Side chains at the interface of a minibinder and a Clostridium DUF3343 protein

The target is a DUF3343 domain-containing protein from Clostridium, and the chain used here may be one domain of it.

Target sequence: MKAVVNEYLAIFTGHNKGGYLYKRILKKTSKVELVSAPCKISYGCSQAIRFKEEEMQIVLKEAKKLNITPKGVYKIIPKGRLENYEKVEWEIKNY

Starting minibinder, 87 residues: SEELKKLRKLGKKIGKFVVDEEDRKFLFRVLYEEEEPELVMELLKIMLYSVLSKKIPSYKEKAEELYKIKNVDEFEKKANEYIKLLQ

Backbone model:
Amino acid sequence: MKAVVNEYLAIFTGHNKGGYLYKRILKKTSKVELVSAPCKISYGCSQAIRFKEEEMQIVLKEAKKLNITPKGVYKIIPKGRLENYEKVEWEIKNY
Amino acid sequence: SEELKKLRKLGKKIGKFVVDEEDRKFLFRVLYEEEEPELVMELLKIMLYSVLSKKIPSYKEKAEELYKIKNVDEFEKKANEYIKLLQ
């Protein structure tokens, strides 16, 4: 049984930028995963970083440092054996 | 550092083969701003692999060996071998 609570996908266009961002995030936390963007929310050859709520600011701040803006951030909603995605608003906290 | 200087020089050579304008801009920004050699080297591996996969698809699997290299001098030597193939 998959317990998906407060997990998210940040979607990035461009294979090279997403992969590099992932490598930088790994220097700060191992609790992230680089995955292919799901077909439902893909923007072509898109990569996504999967992470829990507690990693949200690390992911967003590292992306900002690289001048990379996610195409979207989605909350993962389990639906039986499938996953649905709900687009969420996000902001970088400076405090 | 001598490692950073080597990687920046190598990155400029790789950049000549990066066709996508946004990838090329991103590469040069990182070459200019990043001061940790390990992080520069990781981007160079990603960019060189991407170029090789597109231009010489038969080398795609072999080029994955780039990601296993941790030594800057070893990476420079192997990267230059691939750059010669692209010319």

The target's site centers on a helix carrying K17, G19, Y20, K23, R24 and K27, so an aromatic ring lies among positive charges. Loop residues T13, G14, H15 and N16 lead into this helix, and L66, N67 and I68 lie alongside. None of these binders has been made or assayed, so all structures and outcomes are predictions.

In the starting model, binder helix 2 sets D23 against target N16, F26 and V30 against target Y20, and R29 against target N67. The following loop and helix 3 offer E34, E36, E38 and E42 to the target's positive charges, while binder L39, L43, I46 and M47 add nonpolar contact. Each design is built from and compared with the parent sequence, meaning the best one so far.

The first design, E22G+D23Y, makes the modelled interaction much weaker. In helix 2 of the parent, D23 hydrogen-bonds to target N16 and E22 grazes target K17. After the replacements, the binder cannot be placed reliably. Losing two negative charges, crowding the target loop with tyrosine and loosening the helix with glycine could each contribute.

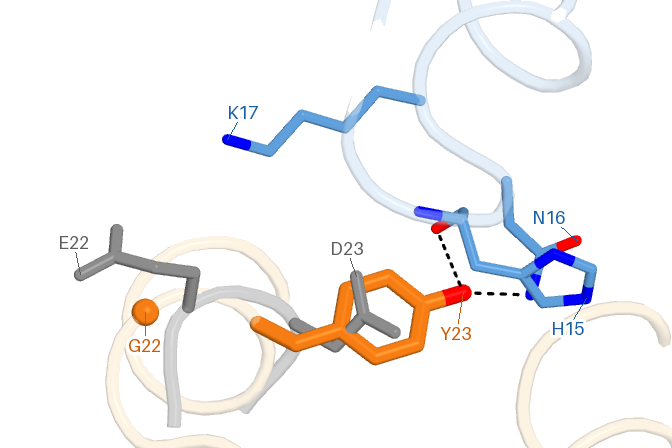
E22G+D23Y near target H15, N16 and K17, with old side chains gray, new ones orange and target residues blue. Only one of the repeated predictions is pictured each time, with dashes for its possible hydrogen bonds; only those that persist from model to model count as bonds in the text.

Y32K leaves the prediction essentially level. Neither tyrosine nor lysine at this helix 2 position keeps a contact with the target, which probably explains the tolerance. Elsewhere, binder E34 gains a hydrogen bond to target Y20, binder I46 reaches target G19, and binder R29 leaves target N67. The replacement is not kept.

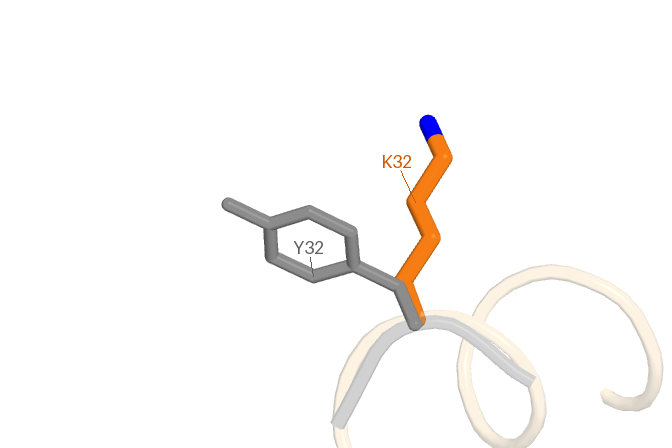
Y32K, with no target residue close enough to be drawn.

E22H comes out behind in the prediction. The glutamate only brushes target K17, yet with histidine the binder's placement becomes uncertain. So light a contact hardly explains the result, although a negative charge may help near a lysine even without a close pairing.

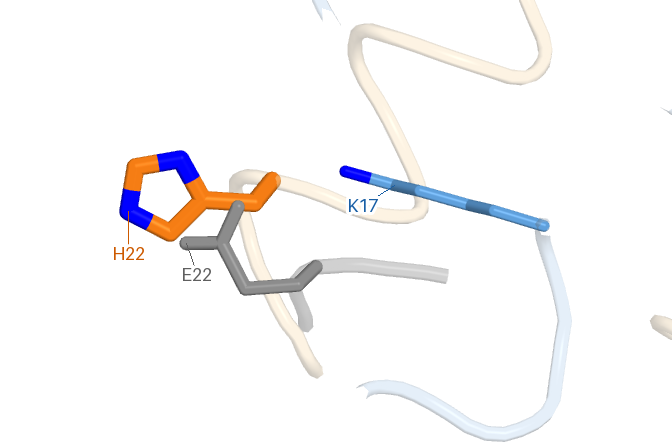
E22H beside target K17.

E34Q is strongly disfavored by the calculation. Binder E34, in the loop between helices 2 and 3, forms a salt bridge with target R24, and the glutamine variant yields no dependable complex. Glutamine has nearly the shape of glutamate and can still form hydrogen bonds, so the charge itself appears to matter.

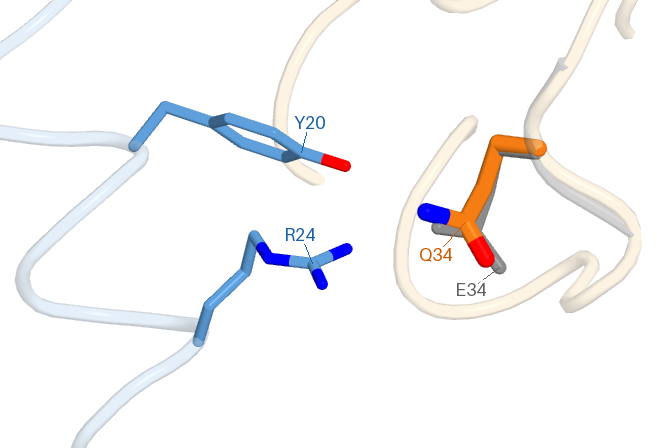
E34Q laid onto the parent's pose, with target Y20 and R24.

With R29Y+E34S, the modelled interface deteriorates sharply. Binder R29 had rested against target N67 and binder E34 had paired with target R24, and no clear binding arrangement remains. Serine is short and neutral, so the loss fits the previous result, though the tyrosine may add a cost of its own.

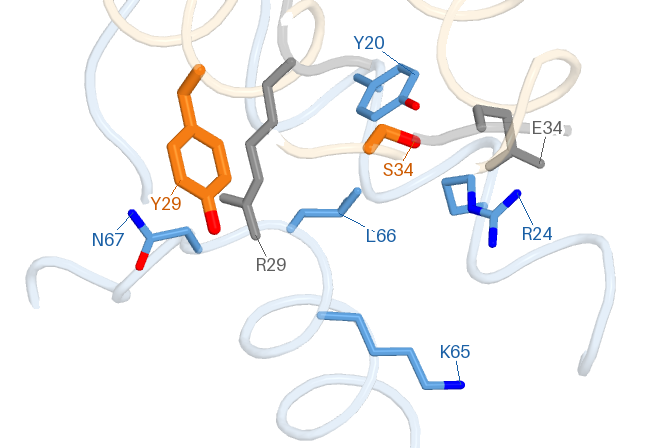
R29Y+E34S with target Y20, R24, K65, L66 and N67.

F26D+I46V+M47E falls far behind in the prediction. Binder F26 normally nestles among target K17, Y20, L66 and I68. On helix 3, I46 covers target N16 and Y20, and M47 touches target N16. The variant has no trustworthy placement. It shrinks the nonpolar face and adds carboxylates that are probably costly to bury, but the three effects cannot be separated.

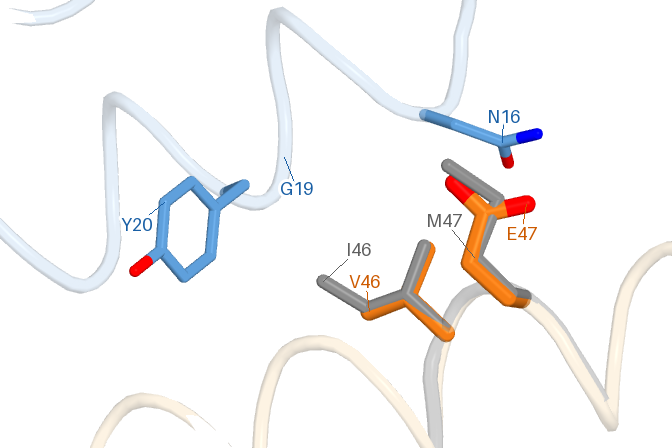
I46V+M47E laid onto the parent's pose, with target N16, G19 and Y20.

The modelled interaction gets weaker with E34D+L39P. Binder D34 keeps the salt bridge to target R24 and hydrogen-bonds to target Y20. In helix 3, L39 had touched target K27, whereas P39 also meets target Y20, K23 and R24. Meanwhile, binder F26 loses target L66, binder D23 fits less closely against target N16, and binder I46 trades target Y20 for H15. A shorter acid or a backbone constrained by proline may shift the whole face, so added local contacts need not help.

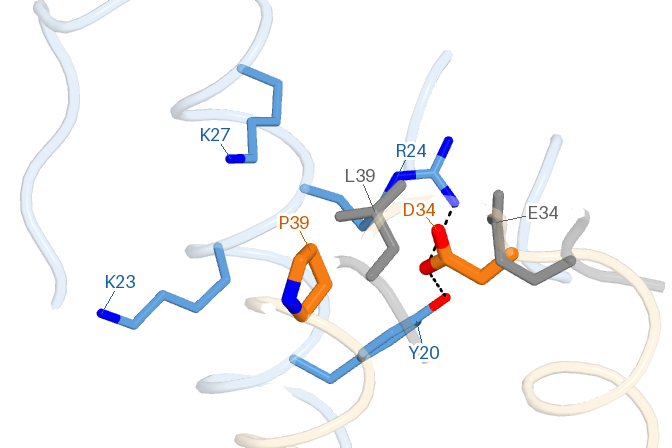
E34D+L39P with target Y20, K23, R24 and K27.

The calculation heavily disfavors E22D+F26V+R29I. These helix 2 positions had supplied a light touch on target K17, the ring between target Y20 and I68, and the contact with target N67. The model now finds no convincing fit. Valine probably cannot fill the ring's space, and beta-branched residues may suit this helix less well, but no replacement is isolated.

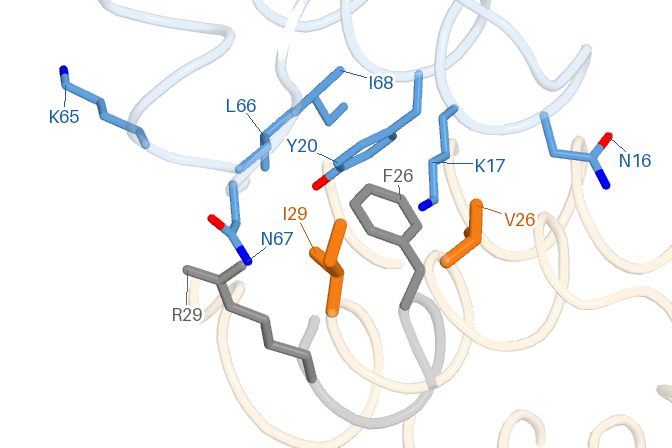
F26V+R29I laid onto the parent's pose, with target N16, K17, Y20, K65, L66, N67 and I68.

E22W+R29N+S50Q greatly weakens the modelled interaction. Binder E22 and S50 only skim target K17 and N16, respectively, while binder R29 lies against target N67. The new complex is too uncertain for its contacts to be read. Lost charge at position 22 and reduced reach at position 29 are both plausible causes.

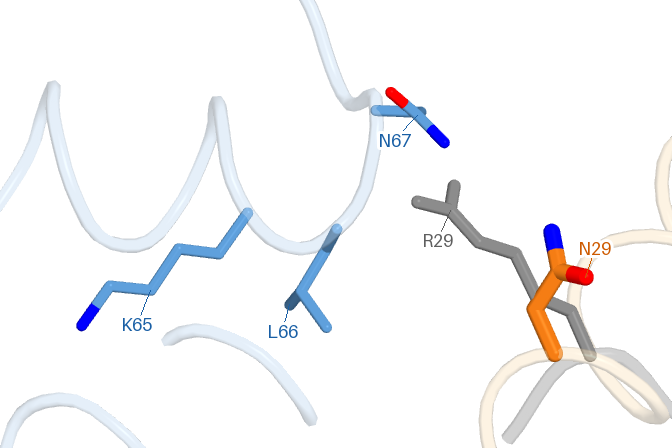
R29N near target K65, L66 and N67.

Under E22Y+E38W, the modelled interface deteriorates severely. E38 in helix 3 had formed a salt bridge with target K27, and binder E22 had lain near target K17. With aromatic rings at both positions, the binder finds no settled orientation. These target lysines seem better served by acids than by bulk.

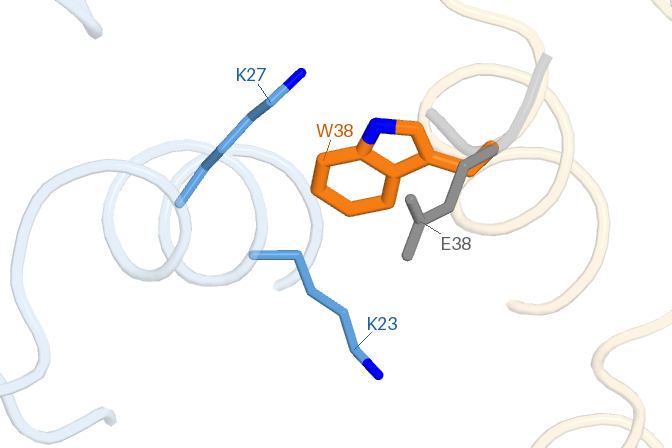
E38W with target K23 and K27.

M47Q makes the modelled interaction stronger. The methionine in helix 3 simply rests against target N16, whereas glutamine hydrogen-bonds to it. An amide can both donate and accept, which likely makes it a better partner for asparagine. Nearby, binder D23 moves its hydrogen bond from target N16 to the backbone of target H15, and binder E22 gains one to target T13, although binder F26 loses touch with target L66. This design becomes the parent sequence.

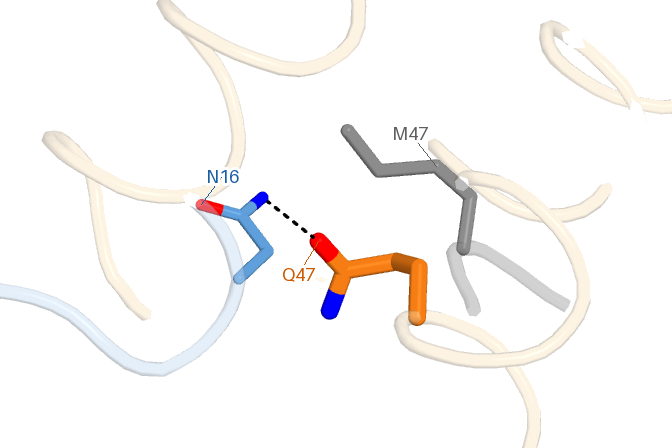
M47Q beside target N16.

E22A+I46L comes out far behind this parent in the prediction. Binder E22 now has a hydrogen bond to target T13 and a salt bridge to target K17, and alanine's side chain can make neither. Binder I46 fits over target N16, G19 and Y20, where leucine's different branching may sit less well. The variant cannot be positioned with confidence, and either replacement could be responsible.

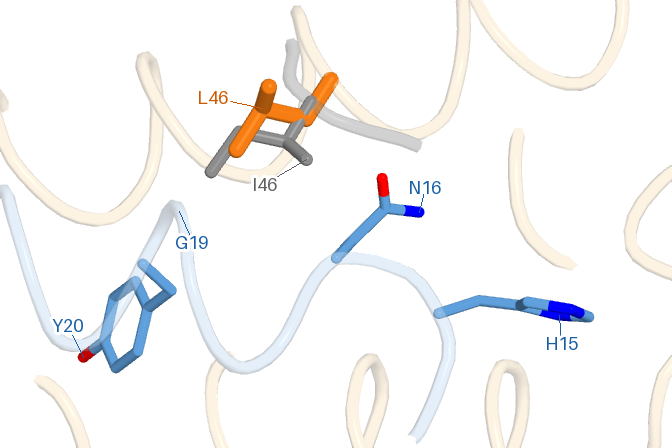
I46L with target H15, N16, G19 and Y20.

E64D is neither favored nor disfavored by the calculation. This position in binder helix 4 has no lasting target contact with either acid, and the charge is conserved. The parent sequence stays as it is.

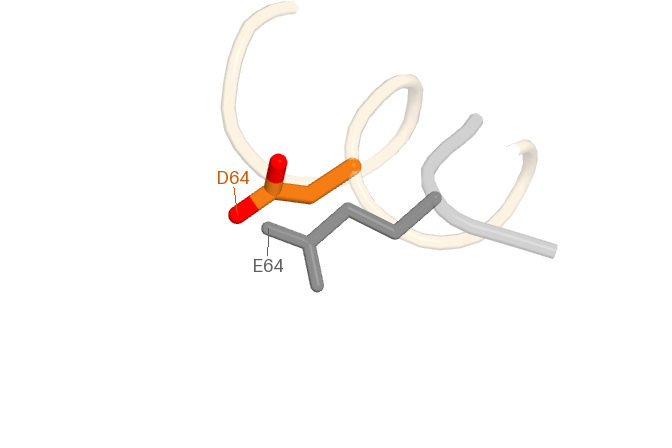
E64D, with no target residue near enough to be shown.

The modelled interface improves with L39N+L43I. In helix 3, L39 had lain against target Y20, R24 and K27. Asparagine keeps the contact with target R24 and hydrogen-bonds to target K27, a polar pairing that plausibly suits this charged patch. Binder I43 touches target N16 and Y20, as leucine did, while binder E34 loses a hydrogen bond to target Y20. Neither replacement can be credited alone, and both join M47Q in the parent sequence.

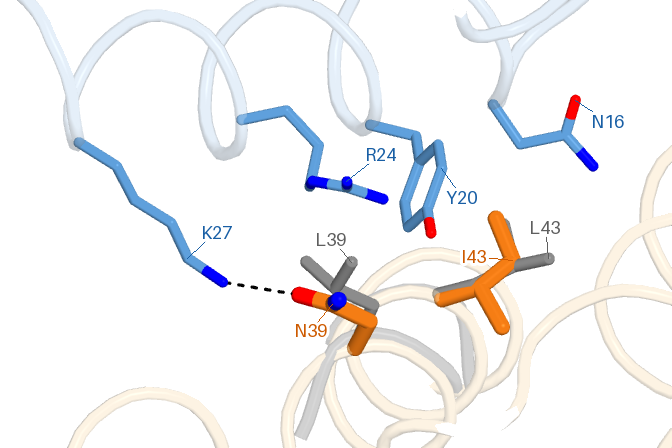
L39N+L43I with target N16, Y20, R24 and K27.

Y32K+E42D+Y49H comes out ahead in the prediction. In helix 3, D42 leans on target K23 just as E42 does in the parent, and binder positions 32 and 49 make no persistent target contact before or after. Binder E34 regains its hydrogen bond to target Y20, and binder E22 sits less snugly against target K17. These small shifts do not clearly explain the gain. Y32K alone made little difference in an earlier parent, which hints at the other replacements or the combination. All three are carried forward.

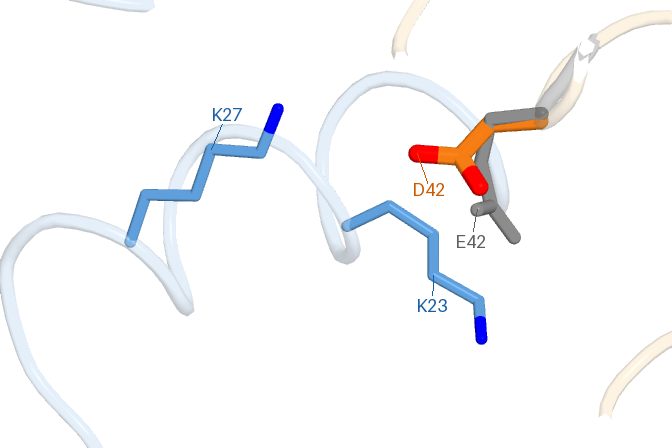
E42D with target K23 and K27.

With D23K+F26Y+Y67G, the modelled interaction gets much weaker, and the binder sits differently on the target. Binder D23 had hydrogen-bonded to target H15 and N16, but the lysine bonds to target N67. Binder Y26 leaves the phenylalanine's place around target Y20, lying against target K65 and L66 and hydrogen-bonding to target R24 and E62. Binder position 67, in helix 4, goes from grazing target K23 to grazing target H15. The charge reversal or the added hydroxyl may upset the original fit, and the new bonds apparently do not compensate.

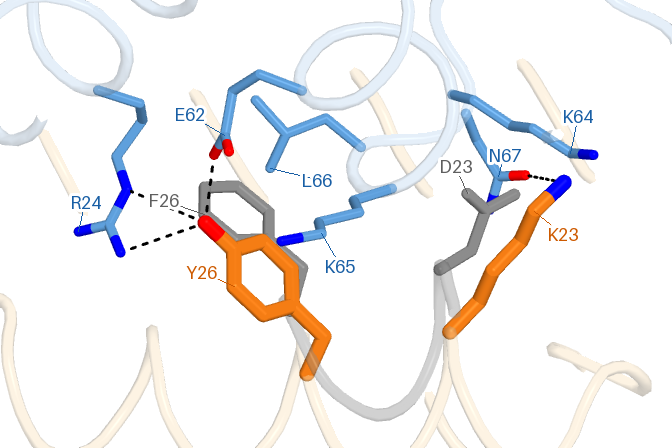
D23K+F26Y with the old binder laid onto the new pose, showing target R24, E62, K64, K65, L66 and N67.

I43M leaves the modelled interaction about unchanged. Both side chains reach from helix 3 to target N16 and Y20, which suggests that this position accepts nonpolar residues of more than one shape. The parent sequence keeps isoleucine.

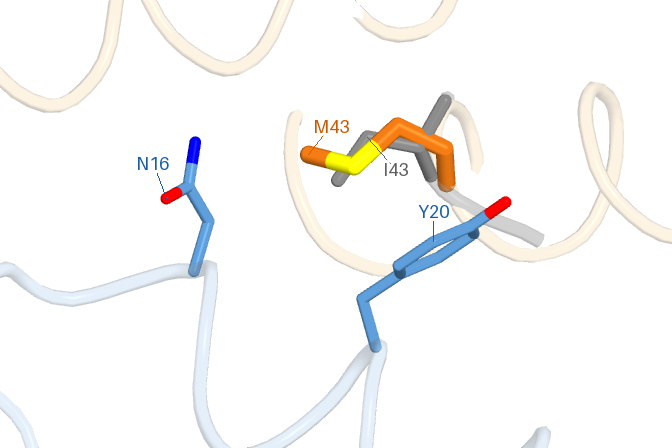
I43M with target N16 and Y20.

F26E+D42S+I43M is strongly disfavored by the calculation. In the parent, F26 contacts target N16, K17, Y20 and I68, and binder D42 touches target K23. The variant gives no credible complex. Since I43M alone is tolerated, the likelier causes are a charge in place of the ring, the loss of the acid at position 42, or both.

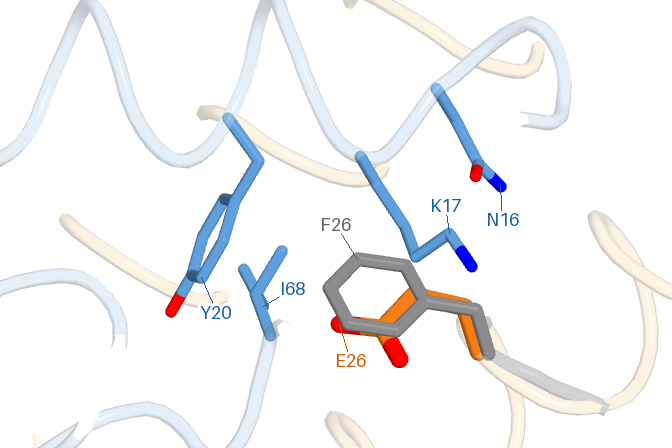
F26E laid onto the parent's pose, with target N16, K17, Y20 and I68.

The modelled interface deteriorates with E22G+Q47M. Glycine gives up the hydrogen bond to target T13 and the salt bridge to target K17, and methionine touches target N16 without hydrogen-bonding. Binder D23 turns from target H15 back to N16, while binder N39 and D42 pick up contacts with target Y20. This largely reverses the rearrangement seen with M47Q, suggesting that binder positions 22, 23 and 47 work together. Neither replacement is kept.

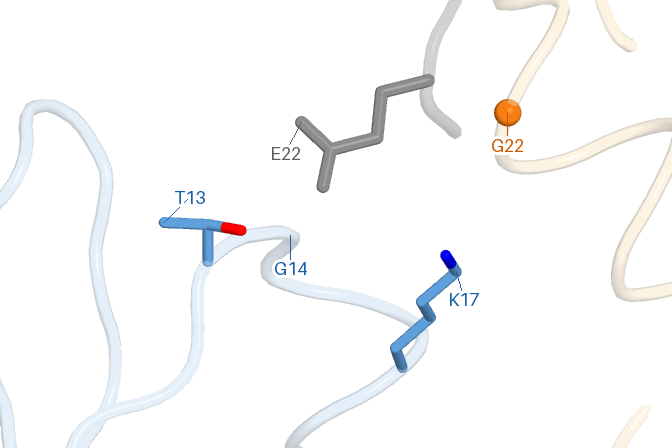
E22G near target T13, G14 and K17.

The best design overall is Y32K+L39N+E42D+L43I+M47Q+Y49H, which comes out far ahead of the start in the prediction and has a confidently modelled interface.

Final sequence: SEELKKLRKLGKKIGKFVVDEEDRKFLFRVLKEEEEPENVMDILKIQLHSVLSKKIPSYKEKAEELYKIKNVDEFEKKANEYIKLLQ

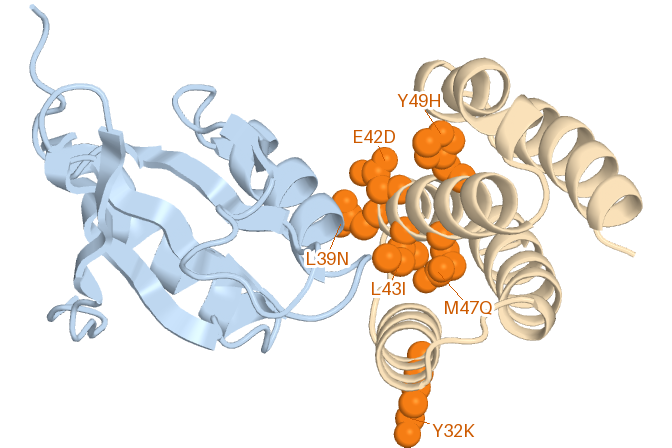
The final complex, with the target pale blue, the binder pale orange and side chains that differ from the start as orange spheres.

Against this target, the predictions favor a nonpolar center with polar partners on either side. Binder F26, V30, I43 and I46 surround target Y20. Position 43 also accepts methionine, whereas every design that replaces F26 or I46 falls far behind, always with other replacements present.

Toward the target's T13 to K17 stretch, the predictions favor acids at binder positions 22 and 23 and glutamine at 47, the only replacement that helps in isolation. Toward target K23, R24 and K27, they favor acids at binder positions 34, 38 and 42, with the clearest evidence at 34, and the best design adds a hydrogen-bonding asparagine at 39. Binder R29 supplies a long hydrogen-bond donor that reaches the backbone of target L66 and N67.

The changes to avoid, by these calculations, are removing the charge at binder position 22 or 34 and, on the less direct evidence of combined replacements, shrinking or adding polarity to F26, replacing R29, exchanging interface acids for aromatic or basic residues, and putting proline at position 39.